The starting design was a nanobody that laid all three of its CDR loops against a largely helical surface of its target, a tetratricopeptide repeat protein from Cyanophyceae. Structure-based predictions, rather than experiments, are the source of every pose and binding effect described here.

Target sequence: IEDYNQAIRLDSNYALAYNNRGIARHDLGDLEAAIEDYNQAIRLDSNYAHAYYNRGIAYRQLGEKAKALDSFRQAATLYQQQGRTEDYQDARNRIRELQE

Starting nanobody: QVQLVESGGGLVQAGGSLRLACIASGRTLYIYAMAWFRQAPGKEREFVAAIRWSSGSTYYGESVKGRFTISRDNAKNTVYLQMNRLKPEDTAVYFCAARWLPGRGADDPRGYQFWGQGTQVTVSS

A model of the two together, with the target as the first chain:
């Protein structure tokens, strides 16, 4: 049981690691590679709201308005479900800006 | 993409106060948080304070807690650092930083995408 619990924690650490590498690639301007890492973080932990939010920023920078909206809406839903009111407000702001 | 310009540094006697300002320009609508870091000669960069842009929630490094206050004026795209009861150990170049992307901790410089040029603060005894 303890080994199983450790494996689950390591999988969660992998999702965090992919998101953080995505941020690094994003900072270098490699937006497509960043999105690949955010997508991998989401595959490993579909409730990791920051990855959806960061993917939304990347899609926005690429001019992919529909994909950015979808990503921010997913982030907003998760932030609200997780009680993360400040992050929820930020995601809603991003959605509002895209729809104007 | 975001440009940051610090001001308000200078020379002050121990026990004194200074107020730093950092004006952001460019794509500021995406700002998630802004922060101050400092670097003294021969030392590693140290986290000072951060503020969430939307909510105004604040975070402080242990060495400055209770003495420094970070605040923001969203209409002016400006973040401030009020520094009270200054000590010679506070002598450093103070850098403003901004981030678009959550995930890394508020005190992790790797989480910040945009940096100012820095302003010198010197505290004499």
């Amino acid at each position: 049981i303890e080994d199983y619990n450790q494996a689950i924690r390591l999988d969660s650490n992998y999702a965090l690691a992919y998101n953080n590498r995505g941020i690094a690639r994003h900072d270098l301007g490699d937006l497509e590679a960043a999105i690949e890492d955010y997508n991998q973080a989401i595959r490993l932990d579909s409730n990791y709201a920051h990855a959806y939010y960061n993917r939304g920023i990347a899609y926005r920078q690429l001019g992919e308005k529909a994909k950015a909206l979808d990503s921010f809406r997913q982030a907003a839903t998760l932030y609200q479900q997780q009680g993360r009111t400040e992050d929820y407000q930020d995601a809603r702001n991003r959605i509002r800006e895209l729809q104007e | 993409q975001v440009q940051l310009v610090e001001s308000g540094g200078g020379l002050v006697q121990a026990g004194g106060s200074l107020r730093l300002a950092c004006i952001a320009s460019g794509r500021t609508l995406y700002i998630y948080a802004m922060a101050w870091f400092r670097q003294a000669p021969g030392k590693e960069r140290e986290f000072v304070a951060a503020i969430r842009w939307s909510s105004g929630s604040t975070y402080y490094g242990e060495s400055v807690k209770g003495r420094f206050t970070i605040s923001r004026d969203n209409a002016k795209n400006t973040v401030y650092l009020q520094m009270n009861r200054l000590k010679p150990e506070d002598t450093a170049v103070y850098f403003c930083a901004a981030r678009w992307l959550p995930g890394r901790g508020a005190d992790d410089p790797r989480g910040y995408q945009f940096w100012g040029q820095g302003t010198q603060v010197t505290v004499s005894s």

Residues are numbered sequentially along each chain, not by an antibody scheme. In CDR3, L101 nestled among the target's I23, H26, N54 and I57, while P102 lay against H50, Y53 and N54. In CDR2, R52 formed salt bridges with the target's acidic E86, D87 and D90, supported by hydrogen bonds from nearby serines. CDR1 hydrogen-bonded to target R60, D87 and R94. Each round mutated the parent, the best design up to that point.

## Round 1: positions 29, 32 and 113

With L29K+Y32P+Q113A, the modelled interface deteriorated sharply. In the parent, the L29 backbone had bonded to target R94, Y32 had bonded to D87, and Q113 had rested against D27. The variant could not be placed reliably. Proline lacks tyrosine's hydroxyl and restricts the backbone, making it a plausible but unproven culprit.

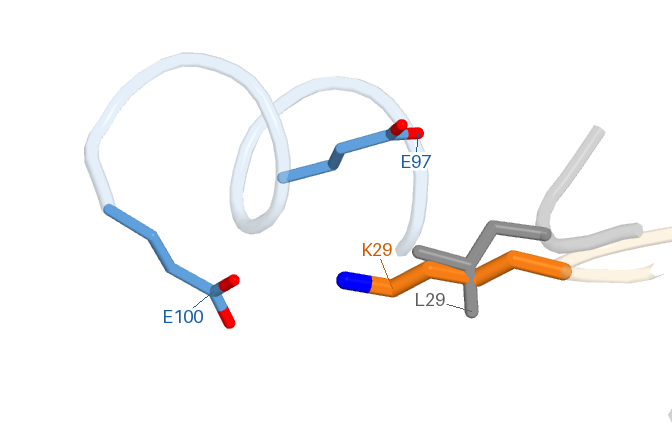
L29K near target E97 and E100, with the old side chain gray, the new one orange and target residues blue. In every panel, a dashed line is a polar contact in that particular model; the text counts only contacts that most of the models share.

## Round 2: position 29

L29E left the modelled interface essentially unchanged, so the parent stayed. Glutamate kept the hydrogen bond to target R94. That bond came from the main chain, which probably explains why a charge could replace a hydrophobic side chain.

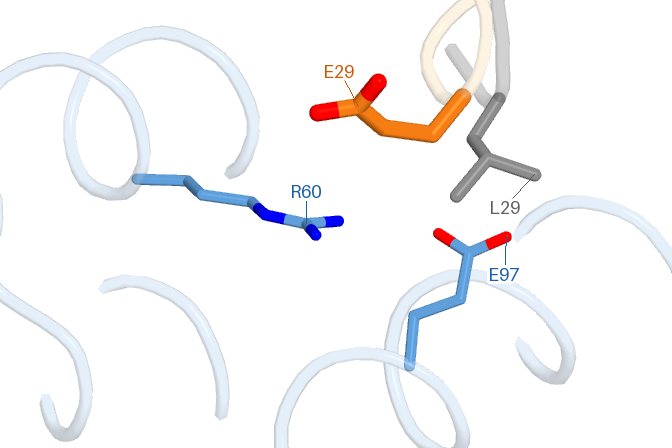
L29E beside target R60 and E97.

## Round 3: positions 29, 101 and 113

L29R+L101A+Q113L caused a severe deterioration, leaving no dependable pose. Alanine is too short to fill leucine's place among target I23, H26, N54 and I57. Lost packing was a likely cause, although the other mutations may have contributed.

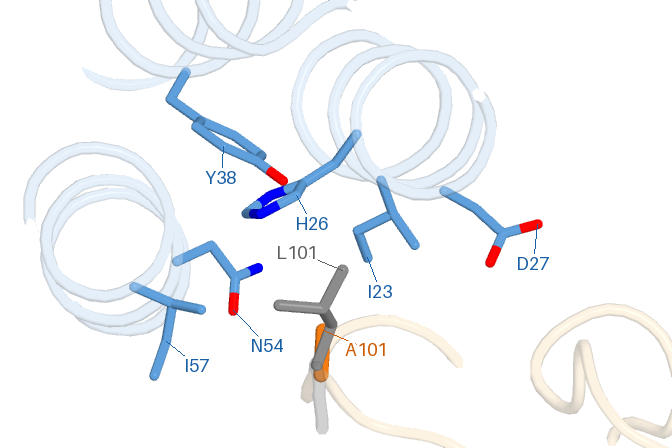
L101A among target I23, H26, N54 and I57.

## Round 4: positions 31, 102 and 110

After I31T+P102A+R110S, the modelled interface held steady, and the parent was retained. A102 no longer packed against target N54 but preserved the backbone bond to it and the contacts with H50 and Y53. The proline ring thus seemed dispensable. T31 and S110 only grazed target R94 and D27, respectively.

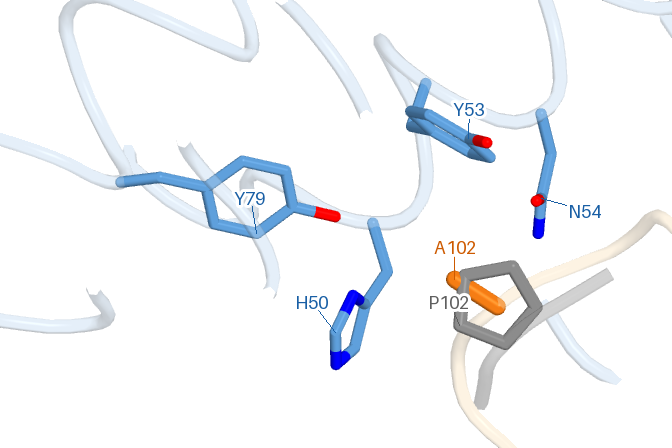
P102A facing target H50, Y53 and N54.

## Round 5: position 104

R104H improved the modelled interface and became the parent. Arginine had lain against target N20, whereas histidine reached both N20 and I23. Its compact ring probably suited this partly nonpolar spot better than a long, charged chain.

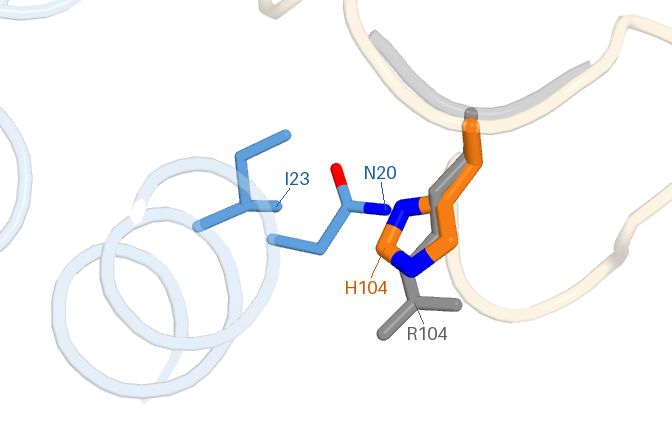
R104H next to target N20 and I23.

## Round 6: positions 30, 57 and 102

Y30V+S57R+P102G made the modelled interface deteriorate markedly. V30 lost tyrosine's hydrogen bond to target R60 and scarcely reached R60 or R94. G102 kept its backbone bond to target N54 but gave up the bond to N19 and the packing against H50, Y53 and N54. R57 gained a salt bridge to target E86, yet the binder's R52 and S55 lost their bonds to it. The new charge pair apparently could not offset these losses.

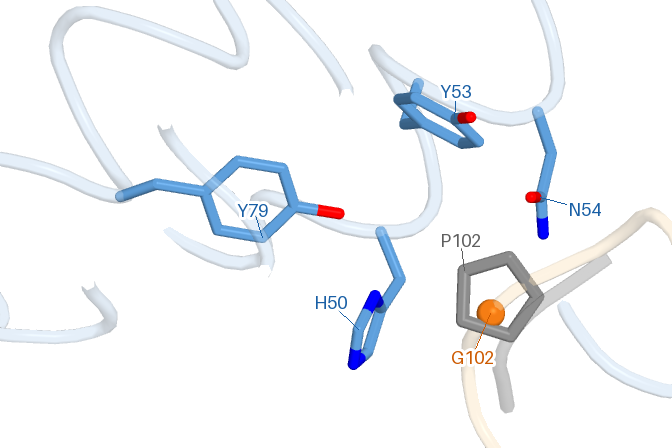
P102G with target H50, Y53, N54 and Y79.

## Round 7: positions 55, 100 and 102

The modelled interface improved with S55Y+W100Y+P102A, and all three were carried forward. Y55 traded serine's hydrogen bond to target E86 for broader packing across T85 and E86. Y100 settled against target I57, which tryptophan had only brushed in the parent. A102 retained the contact with target H50 and the backbone bonds to N19 and N54. Elsewhere, the binder's S54 and Y59 gained bonds to N93 and E86, respectively, while L29 lost its bond to R94. No mutation could be credited alone.

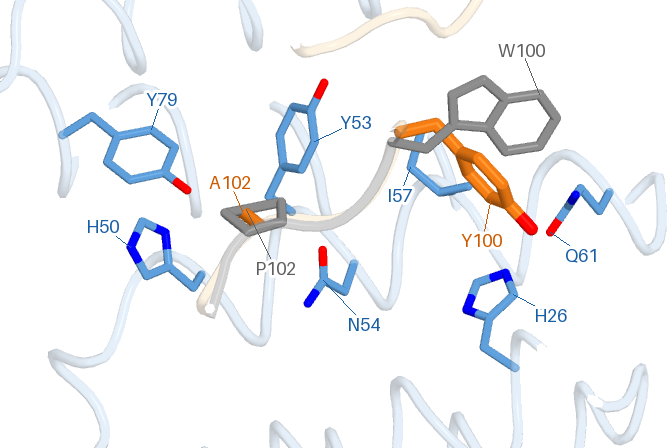
P102A and W100Y near target H50, Y53, N54 and I57.

## Round 8: positions 29, 107 and 113

L29K+D107E+Q113A made little difference to the modelled interface and was not kept. K29 restored the backbone bond to target R94, A113 still touched D27, and position 107 remained without a stable partner. The binder's S57 gained a backbone bond to E86, while Y59 and A102 lost bonds to E86 and N19. Tolerance of L29K and Q113A here strengthened the suspicion against Y32P in round 1.

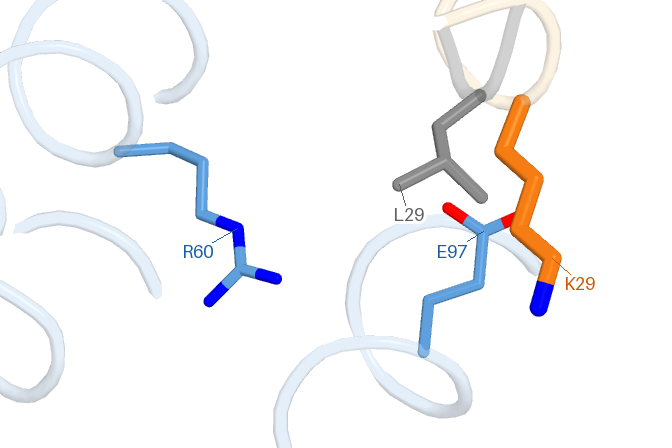
L29K alongside target R60 and E97.

## Round 9: position 113

Q113A alone left the modelled interface about level, and the parent stood. Alanine met target D27 as glutamine had, suggesting that the amide added little. The binder regained L29's bond to R94 but lost Y59's bond to E86 and Y100's packing against I57.

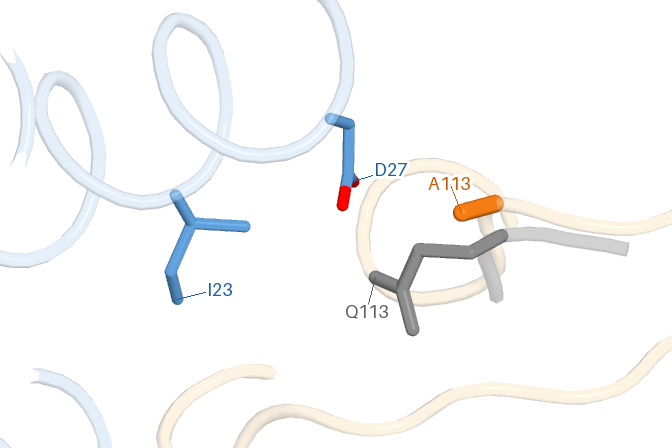
Q113A near target I23 and D27.

## Round 10: position 55

Under Y55N, the modelled interface deteriorated greatly. Asparagine still touched target E86 but no longer covered T85, and the binder's S54 lost its bond to N93. New packing between binder Y32 and target D90 did not compensate. This single mutation suggested that tyrosine's broad ring was valuable here, perhaps also by positioning its neighbor.

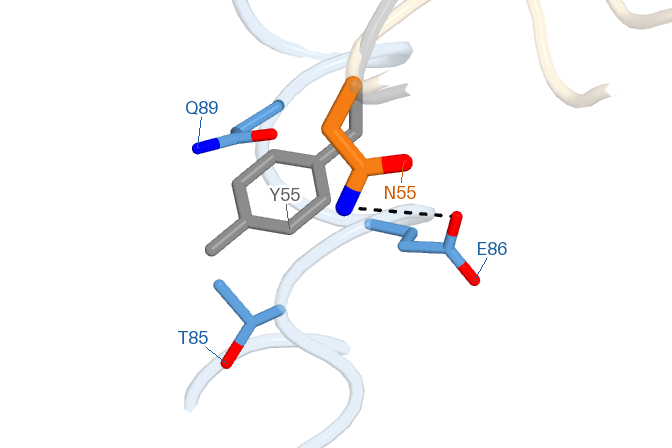
Y55N beside target T85, E86 and Q89.

## Round 11: position 101

L101T brought a steep deterioration in the modelled interface. Threonine kept contact with target I23 and N54 but fell short of H26 and I57. Shorter and more polar than leucine, it probably left the pocket underfilled, consistent with the result for the alanine-containing variant in round 3.

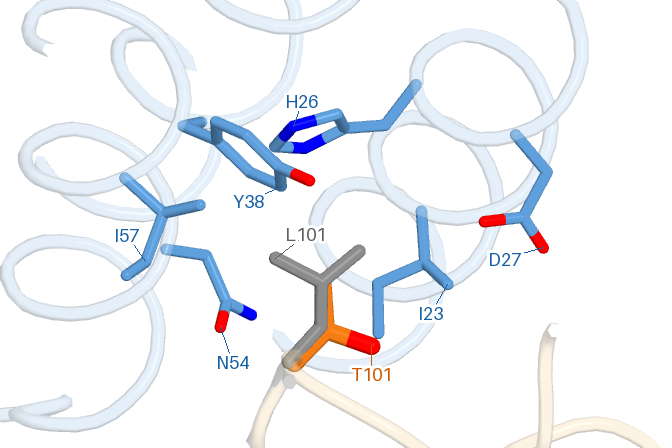
L101T surrounded by target I23, H26, N54 and I57.

## Round 12: positions 31, 103 and 110

With I31Y+G103S+R110Y came a large deterioration in the modelled interface. Y31, at a previously unengaged position, reached target I57 and R94, and S103 bonded to N20, which glycine had merely skimmed. Y110 found no lasting partner. However, the pose shifted: despite further new contacts, binder Y30 lost its packing against R60, and Y32 lost both Y53 and D87. The added bulk may have displaced a better arrangement.

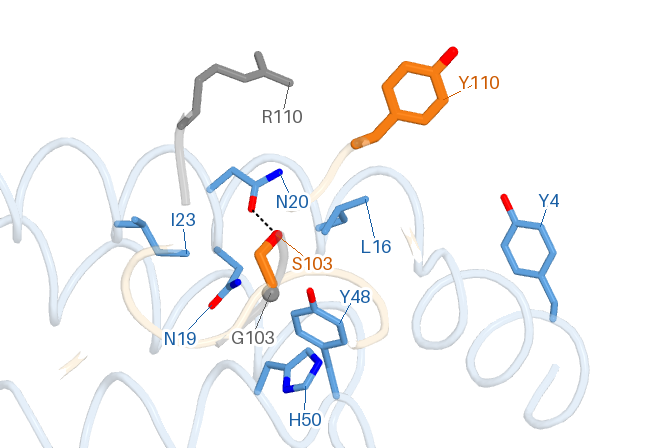
G103S and R110Y with target Y4, N19, N20, Y48 and H50.

## Round 13: positions 100, 102 and 104

The modelled interface deteriorated substantially with Y100W+A102S+H104E. W100 contacted target Q61 in place of I57. S102 added hydrogen bonds to target H50 and Y79 but lost the backbone bond to N19. E104 left target Y4, N20 and I23 for H50 and a salt bridge with R84. Meanwhile, the binder's R52 and Y59 lost their bonds to E86. Polar groups must shed water to pair, so the new bonds may have repaid too little of the lost packing.

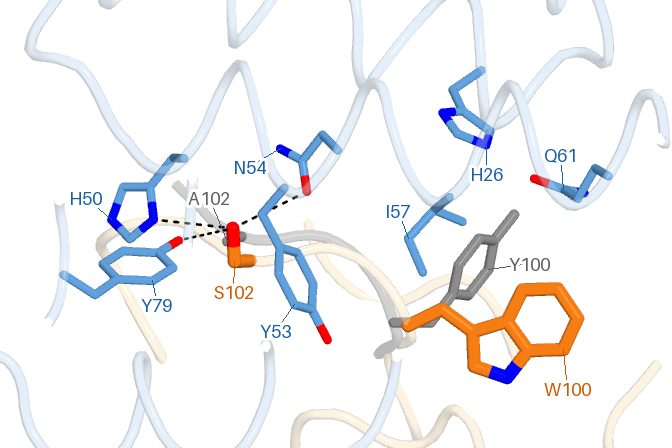
A102S and Y100W near target H50, N54, I57, Q61 and Y79.

## Round 14: positions 30, 31 and 101

Y30T+I31T+L101R produced a drastic deterioration, with no credible binding pose. Threonine removed the Y30 ring that had engaged target I57 and R60, while arginine put a long, charged chain at leucine's largely nonpolar site. Either could have been damaging. I31T, part of a neutral round earlier, was less suspect.

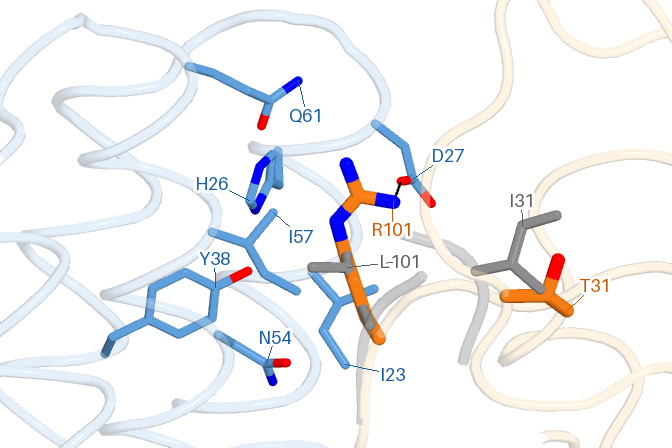
L101R and I31T with target I23, H26, N54 and I57.

## Round 15: positions 32, 107 and 113

Y32I+D107E+Q113A improved the modelled interface, giving a new parent. I32 rested against target D90, relinquishing tyrosine's contact with Y53 and bond to D87. E107 remained unengaged, and A113 only brushed D27. Binder Y100 gained packing against H26 and a bond to D27, and L29 recovered its bond to R94, while S54 lost its bond to D90. Because D107E and Q113A had appeared in neutral rounds, Y32I was the likeliest contributor, though it was never tested alone.

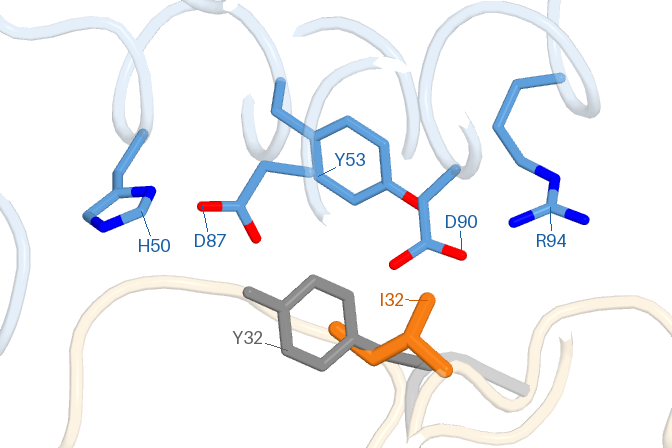
Y32I among target Y53, D87, D90 and R94.

## Round 16: positions 32, 52 and 54

On making I32P+R52Q+S54Q, the modelled interface deteriorated so heavily that no trustworthy pose emerged. Neutral glutamine could not reproduce R52's salt bridges to target E86, D87 and D90. The mutations also replaced S54, which had bonded to N93, and again put proline at position 32, so the blame could not be apportioned.

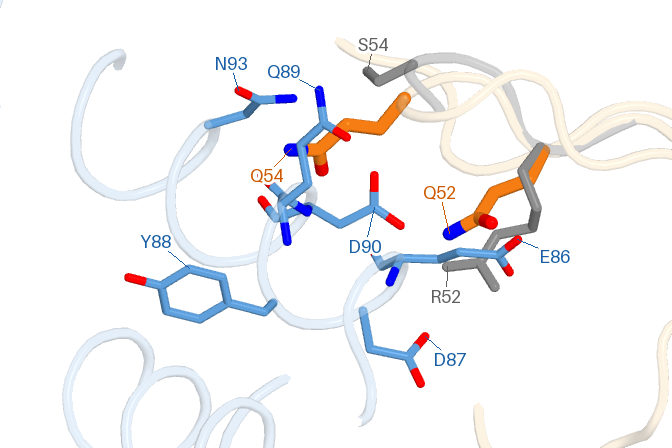
R52Q and S54Q near target E86, D87, D90 and N93, with the variant laid onto the parent's pose.

## The resulting design

The best design came from round 15 and carried Y32I+S55Y+W100Y+P102A+R104H+D107E+Q113A. Its interface was confidently modelled and was predicted to be far better than the starting one.

Final nanobody: QVQLVESGGGLVQAGGSLRLACIASGRTLYIIAMAWFRQAPGKEREFVAAIRWSYGSTYYGESVKGRFTISRDNAKNTVYLQMNRLKPEDTAVYFCAARYLAGHGAEDPRGYAFWGQGTQVTVSS

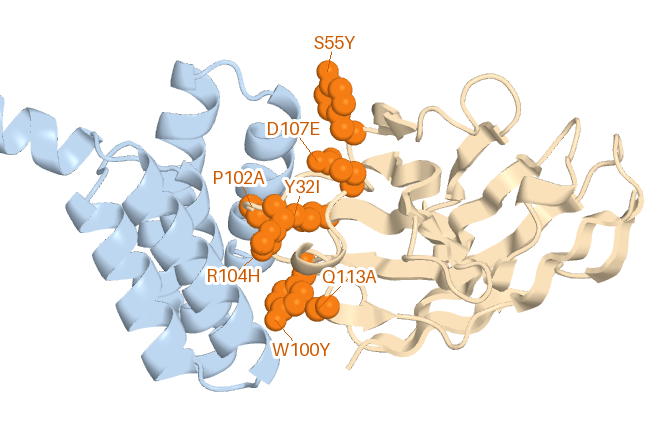
The final complex, with the target pale blue, the binder pale orange and side chains differing from the start as orange spheres.

## What the target favors

The predictions favored close packing by CDR3: leucine at 101 among target I23, H26, N54 and I57, and histidine at 104 against N20 and I23. Alanine or proline served at 102, beside target H50, with the backbone bonded to N54. Tyrosine at 100 appeared to suit target H26, D27 and I57.

At the target's acidic patch, the favored designs kept arginine at 52 facing E86, D87 and D90, and tyrosine at 55 covering T85 and E86. In CDR1, they retained Y30 against target R60, while isoleucine fitted at 32 beside D90. Binder positions 29, 107 and 113 appeared permissive.

The predictions argued most directly against shorter, polar replacements for L101 or Y55. Combined mutations also cautioned against proline at 32, glycine at 102, removing Y30 or R52, and adding polar bonds at the expense of established packing.